The binder covered a largely helical surface of a bacterial phosphosugar isomerase, where aromatic and aliphatic side chains lay among polar and charged ones. It was a 73-residue minibinder that faced the target mainly with its third and fourth helices. All structures and changes in binding described here were computed, and none was measured.

Target sequence: MLAQTEGYAHYDEMVSAFASFESVVRGAQQQVQADARHFAEAWKTEKVIYMMGSGPSFGAAHQESICILLEMQWINSASIHSGEYFHGPFEITETGTPFILLKSSGRTRPLDDRAIRFIERYQGKLQIIDVEKVGIDALHASVREYFCGLLHNCVLDVYNLALATARNHPLTTRRYMWKVEY

Starting binder: MTLKEFLEKVEELYKAKKKGKFKESDLKEILKELAEDDDISFEEILEVINKFFTYFDKKKTLSYFLYFLKKKH

The two are predicted to dock like this:
């Protein structure tokens, strides 16, 4: 276990973080309700949405792209690590190119900032979900950056439901998965 | 157990859920194994928990994991 390899002080902070995380999530989800509805109305007709994120939040970006956008909504998508954006992917950016960027807290946040500046400069359509604006700081500094992905996943639940509702395309919609042989 | 092996276990549990064969005890067992594993890193633990969050009840996932984590000590 990580706590054993990094010392018992981090174990207590990890336990405390897990114990308080439900409260952090509840506050964050409540806080983003209006933004999620605005997002859903503005994005309901997009045929492609690129997910971005870095470090601990990249897994959440990838899962959103594969499991929600592609599988559940049938919206074309790919996931782009913020640190890889400038090594090819940035070429897709033009006026209106739709990006959802999961802005982390911790050592990879400068990568997110750099990508955001470029996307905005070239007028990409950008939805930022910033964990520092929805309560990550309630977790101890020693462990909070590792929870960015979990918080992003939970906050995305609100955006995902709002988008599915605006599109009249429920999150349970499937035509092949577990319905046909493959 | 490796990160890959834990992620595969979570994926298999999700496939069972889609087929109506989900047992909450299997979810608990994976979370117990995760909490008790001595070799997996904290970053990897959170990656596995994130996979659970995508497919399963987040509150139950947190509650069971915290319970097993505390019980190890």
């Amino acid at each position: 276990m990580l706590a054993q390899t990094e010392g018992y002080a981090h174990y207590d902070e990890m336990v405390s973080a897990f114990a308080s995380f439900e409260s952090v999530v509840r506050g964050a989800q409540q806080q983003v309700q209006a933004d999620a509805r605005h997002f859903a109305e503005a994005w309901k007709t997009e045929k492609v949405i690129y997910m971005m994120g870095s470090g601990p939040s990249f897994g959440a970006a990838h899962q959103e792209s594969i499991c929600i956008l592609l599988e559940m909504q049938w919206i074309n998508s790919a996931s782009i690590h913020s640190g890889e954006y400038f090594h090819g992917p940035f070429e897709i950016t033009e006026t209106g190119t739709p990006f959802i960027l999961l802005k982390s807290s911790g050592r990879t946040r400068p990568l997110d900032d750099r990508a955001i500046r470029f996307i905005e400069r070239y007028q990409g359509k950008l939805q930022i979900i910033d964990v520092e604006k929805v309560g990550i700081d309630a977790l101890h500094a020693s462990v909070r950056e590792y929870f960015c992905g979990l918080l992003h996943n939970c906050v995305l639940d609100v955006y995902n439901l709002a988008l599915a509702t605006a599109r009249n395309h429920p999150l349970t919609t499937r035509r092949y998965m577990w319905k046909v042989e493959y | 157990m490796t990160l890959k092996e834990f992620l595969e276990k979570v994926e298999e549990l999700y496939k069972a859920k889609k087929k109506g064969k989900f047992k909450e005890s299997d979810l608990k067992e994976i979370l117990k194994e995760l909490a008790e594993d001595d070799d997996i890193s904290f970053e990897e633990i959170l990656e596995v928990i994130n996979k659970f969050f995508t497919y399963f009840d987040k509150k139950k996932t947190l509650s069971y994991f915290l319970y097993f984590l505390k019980k190890k000590h």

Each mutant was built from, and compared with, the best design so far, called the reference. All mutations were in the binder.

## Mutant 1

Binding was evaluated for F42Y, F53Q and L69V, which together were predicted to hurt it severely. In helix 3, F42 had rested on target M14, Y146 and F147, and F53 on target F21, L150 and C154. In helix 4, L69 had met target Y11 and V15. The mutant had no reliable pose, but added polarity and a shorter side chain plausibly suited these hydrophobic sites poorly.

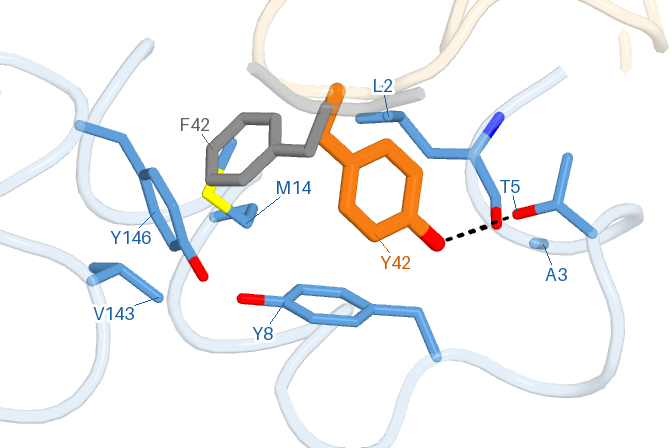
F42Y is shown near target M14, V143 and Y146, with the old side chain gray, the new one orange and target residues blue. Dashes in these pictures mark polar contacts in a single prediction; some don't hold up in repeat predictions, and the text doesn't count them.

## Mutant 2

The D37N, K59V and K72F mutant was the weaker predicted binder. K59, in helix 4, had formed a salt bridge with target E22. Valine still touched E22 but could not pair with its charge, a possible cause of the loss. Positions 37 and 72 made little contact before or after.

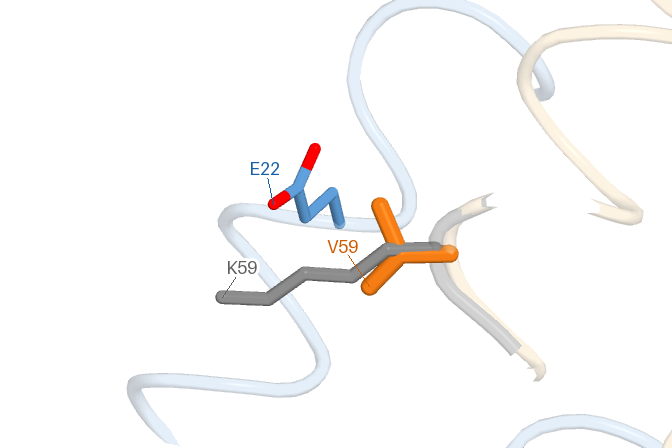
K59V is shown with target E22.

## Mutant 3

Grafting L46A and K72R onto the reference improved its predicted grip. In helix 3, L46 had contacted target F18, Y146, F147 and L150, whereas alanine reached only Y146. R72, like the lysine, merely grazed target Q4. The contacts did not explain the gain, although a smaller residue may have let the helix settle better. Both mutations were carried forward.

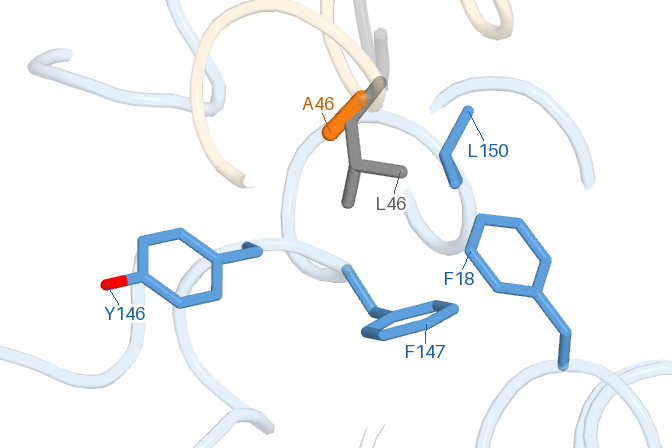
L46A is shown with target F18, Y146, F147 and L150.

## Mutant 4

With E43F and K58N, predicted binding went down sharply. K58, in helix 4, had hydrogen-bonded to target N153, lain against C154 and formed a salt bridge with D157. The shorter, neutral asparagine only brushed C154 and D157, and binder T54 also lost its hydrogen bond to N153. Position 43 still met target Y146, so the lysine seemed the likelier cause.

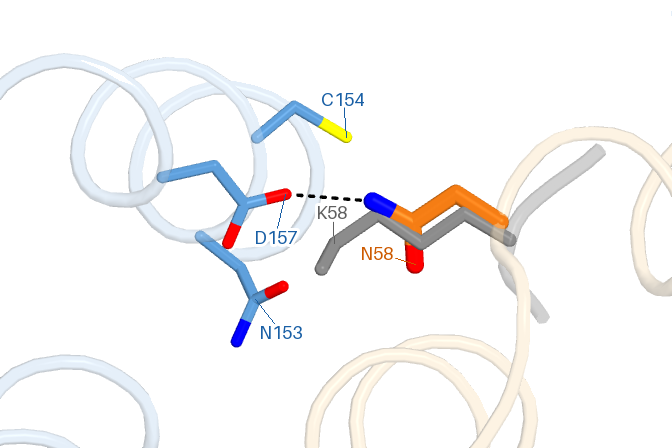
K58N is shown with target N153, C154 and D157.

## Mutant 5

Evaluation of D38H, F65R and R72K predicted that they hurt binding badly. No dependable pose emerged. D38 and R72 had been peripheral, but F65, in helix 4, had lain against target F18. Placing a charge at that aromatic contact was the most plausible liability.

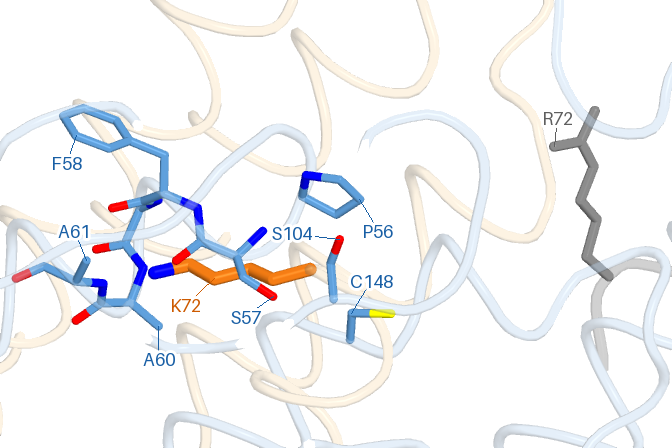
R72K is shown near target F58, G59 and A60, with the mutant laid onto the reference pose.

## Mutant 6

Built with A35I, F42L and K59N, this mutant was by far the weaker binder in the prediction. L42 kept target M14 and Y146, exchanging Y8 and H10 for L2, while I35 only grazed target M1. N59 gave up the salt bridge and nearly all contact with target E22. As in mutant 2, losing that charge pair may have mattered.

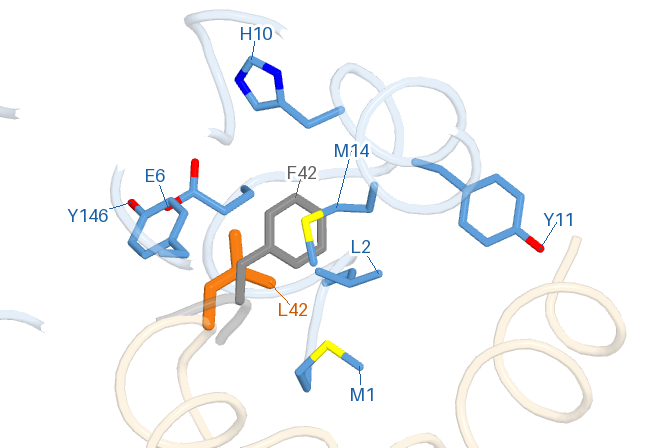
F42L is shown near target L2, H10, M14 and Y146.

## Mutant 7

Adding F42L and S63R to the reference tightened its modelled grip. This time L42 sat among target M14, V143, Y146 and F147, a hydrophobic cluster well suited to leucine. In helix 4, S63 had made no lasting contact, but arginine took over the salt bridge to target E22 from binder K59. The contrast with mutant 6 suggested that the effect of F42L depended on the accompanying mutations. Both mutations were retained.

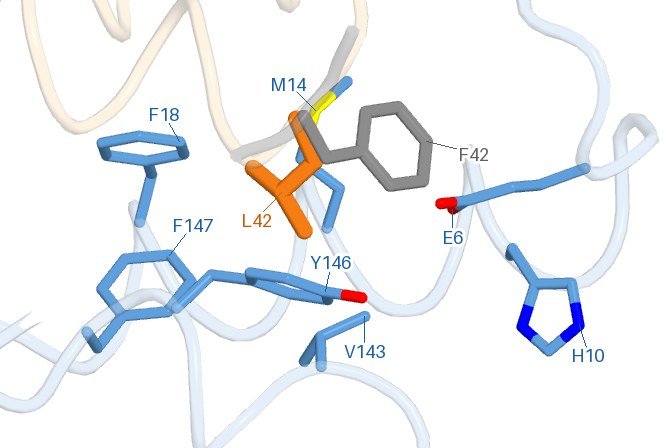
F42L is shown near target M14, V143, Y146 and F147.

## Mutant 8

With K58T and H73V, computed binding fell steeply. Threonine lost the lysine's hydrogen bond to target N153 and salt bridge to D157, and scarcely reached C154. Near the binder's end, V73 lost the histidine's contact with target Y11. Together with mutant 4, this pointed to a need for length and positive charge at position 58.

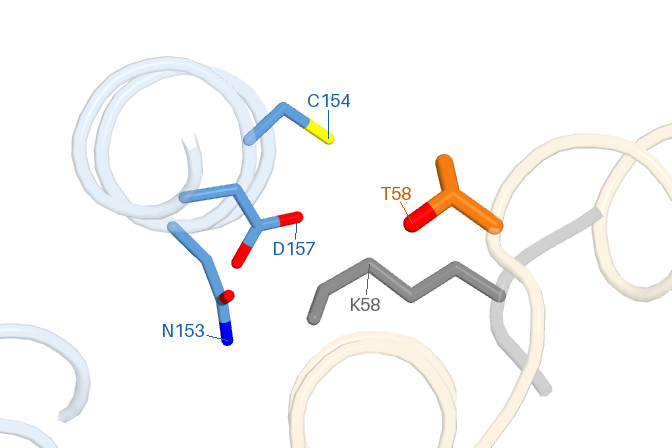
K58T is shown with target N153, C154 and D157.

## Mutant 9

Binding was assessed for Y14M and I45H, which were predicted to harm it greatly. Y14, in helix 1, had only skimmed target W178, and methionine made no stable contact. I45, in helix 3, had rested on target F18, whereas histidine met M14 instead. A polar ring was probably a poor replacement beside these hydrophobic residues.

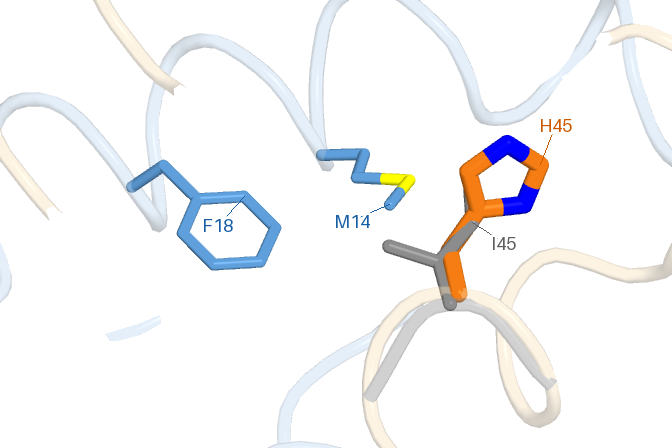
I45H is shown with target M14 and F18.

## Mutant 10

The L42R, A46N and R72Q mutant was a much weaker predicted binder than the reference. R42 hydrogen-bonded to target H10 and Y146 but left V143 and F147. N46 gained a hydrogen bond to the backbone of target Y146, and Q72 stayed marginal. The new bonds apparently did not repay the lost packing and the cost of stripping water from polar groups.

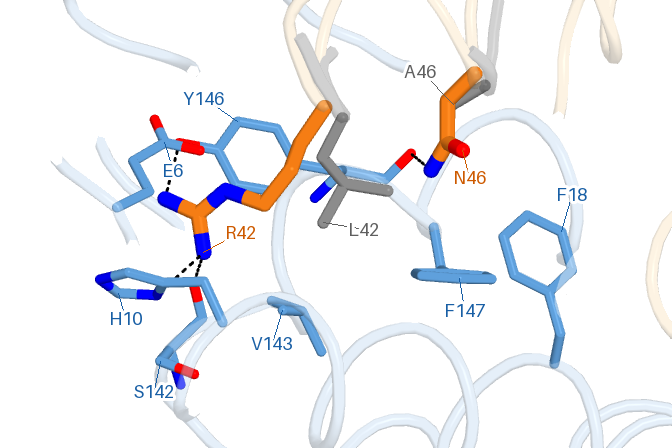
L42R and A46N are shown near target H10, V143, Y146 and F147.

## Mutant 11

Grafting on L42Q and R63I greatly loosened the predicted grip. The mutant could not be placed with confidence. Glutamine introduced an amide where leucine had met the hydrophobic cluster, and isoleucine could not sustain the salt bridge to target E22. Either could have been responsible.

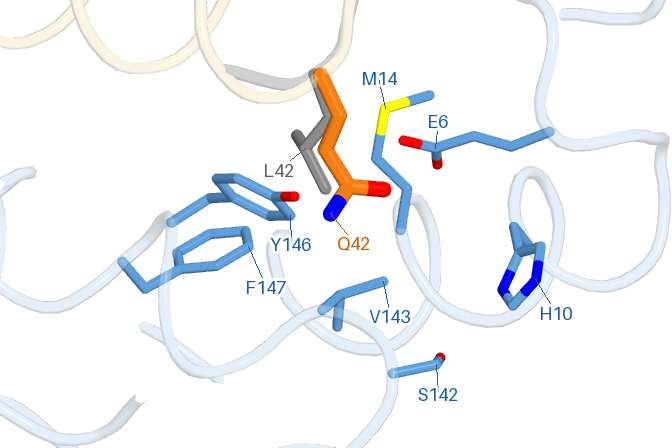
L42Q is shown near target M14, V143, Y146 and F147, with the mutant laid onto the reference pose.

## Mutant 12

With L42A and F65K, expected binding dropped far below that of the reference. The binder adopted a different pose, in which A42 touched only target Y146 and position 65 no longer met target F18. Shrinking one hydrophobic anchor and charging another probably destabilized the original arrangement.

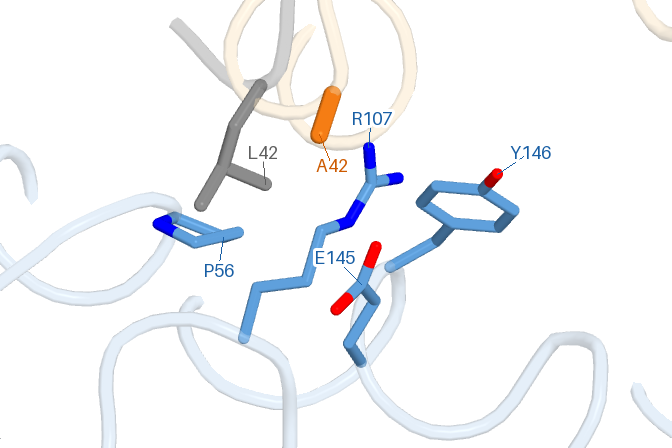
L42A is shown near target P56, R107, E145 and Y146, with the reference laid onto the new pose.

## Mutant 13

When D38E, R63K and F65L were evaluated, they hurt predicted binding severely. Loop position 38 lost only a glancing contact with target Q4, and L65 still met target F18, though without an aromatic ring. K63 kept the positive charge but not the salt bridge to target E22, perhaps because lysine lacked arginine's reach.

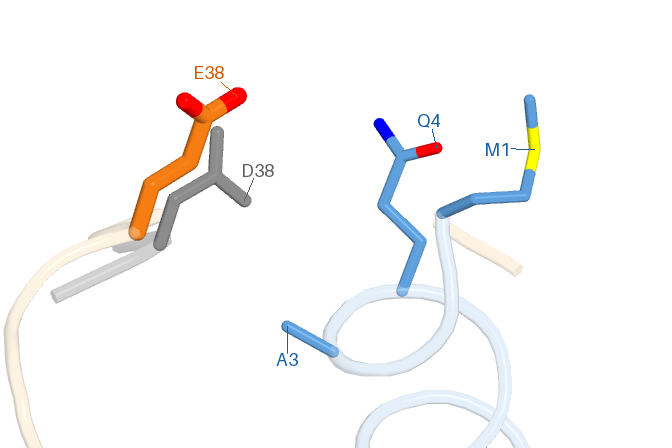
D38E is shown near target M1, A3 and Q4.

## Mutant 14

The mutant carrying E43D, F53K and R72A was modelled as much the weaker binder. It gave no trustworthy pose. E43 had lain against target Y146, and R72 had been marginal. F53 had nestled among target F21, L150, N153 and C154, a mostly nonpolar site likely to disfavor lysine, much as it may have disfavored glutamine in mutant 1.

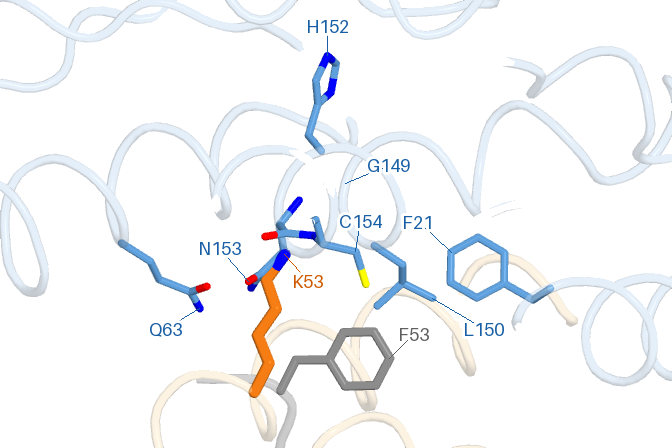
F53K is shown near target F21, L150, N153 and C154, with the mutant laid onto the reference pose.

## Mutant 15

Introducing R63K and L69F substantially loosened the computed grip. K63 again failed to engage target E22. F69 kept the backbone hydrogen bond to target Y11 and contact with M14 and V15, but traded F18 for the side chain of Y11. Binder L42 also lost target V143. The recurring loss of the salt bridge implicated R63K without isolating it.

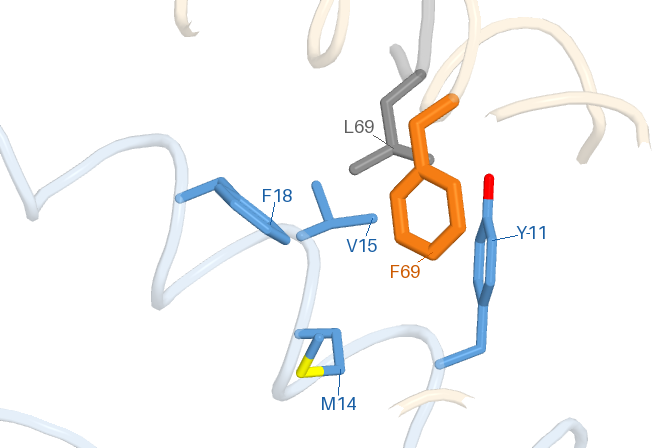
L69F is shown with target Y11, M14, V15 and F18.

## Mutant 16

With D39N, K59M and L66V, predicted binding went up. K59 had hardly touched target E22 since R63 arrived, and methionine now lay against it. The charge at position 59 thus seemed dispensable once arginine supplied the salt bridge. V66 preserved the leucine's contacts with target F18 and A19, and N39 stayed clear of the target. Binder L42 gained target F18, although binder K58 and L69 lost hydrogen bonds. All three mutations were carried forward.

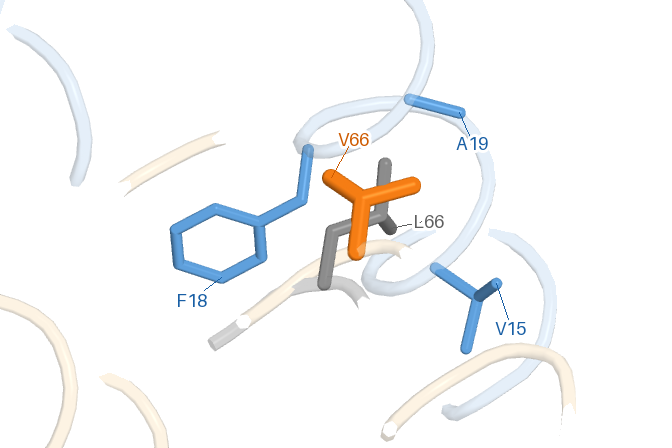
L66V is shown with target V15, F18 and A19.

## Mutant 17

Binding was examined for L42K and L69K, which were predicted to damage it heavily. K42 retained target M14 and Y146 but lost F18, V143 and F147. K69 moved from target F18 to Y11 and V15. Neither lysine found an acidic partner, so both probably burdened a hydrophobic surface with unpaired charge.

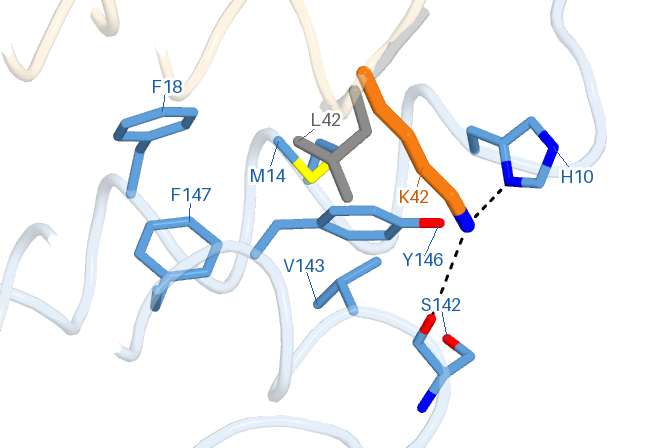
L42K is shown near target M14, F18, V143, Y146 and F147.

## Mutant 18

The I40L, N50L and K51L mutant was the stronger predicted binder. In helix 3, N50 had touched target L150 and hydrogen-bonded to N153. Leucine instead packed against target G59, L150 and N153, while binder K58 hydrogen-bonded to both the side chain and backbone of N153. Broader nonpolar contact, with lysine satisfying the amide, may have explained the gain. L51 only brushed target Q63, and L40 remained out of contact. All three mutations were kept.

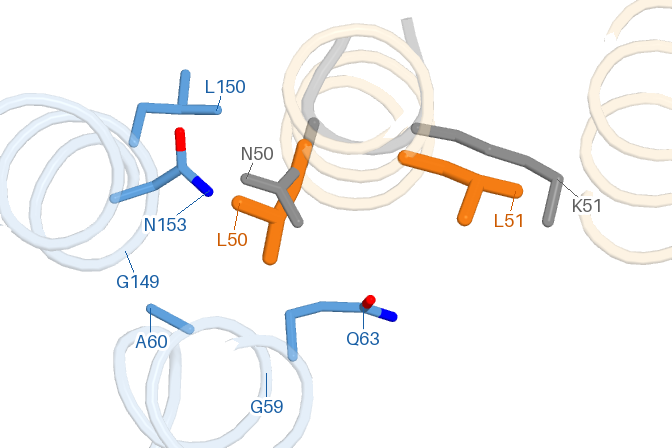
N50L and K51L are shown near target G59, Q63, L150 and N153.

## Final design

Mutant 18 was the best design overall, with a confidently modelled interface and far better predicted binding than the start. It carried D39N, I40L, F42L, L46A, N50L, K51L, K59M, S63R, L66V and K72R.

Final binder: MTLKEFLEKVEELYKAKKKGKFKESDLKEILKELAEDDNLSLEEIAEVILLFFTYFDKMKTLRYFVYFLKKRH

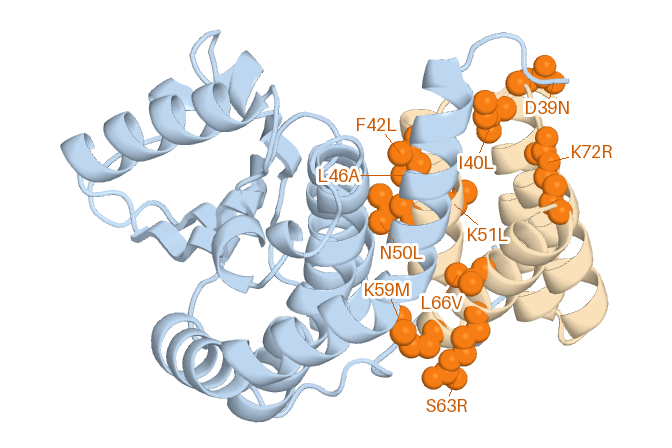
The final complex is shown with the target pale blue, the binder pale orange and side chains differing from the start as orange spheres.

Because mutations always came in groups, preferences at single positions remained inferences. The predictions favored a hydrophobic core: leucine at binder position 42 against target M14, V143, Y146 and F147; L50 and F53 around target L150; and I45, F65, V66 and L69 around target F18. A small residue suited position 46. At the margins, they favored long, positive side chains, with binder K58 reaching target N153 and D157 and binder R63 pairing with target E22. With that arginine present, methionine suited position 59.

The predictions disfavored polar or charged residues at binder positions 42, 45, 53, 65 and 69, even where new hydrogen bonds formed. They also argued against shortening K58, replacing R63 even with lysine, or leaving target E22 without a positive partner.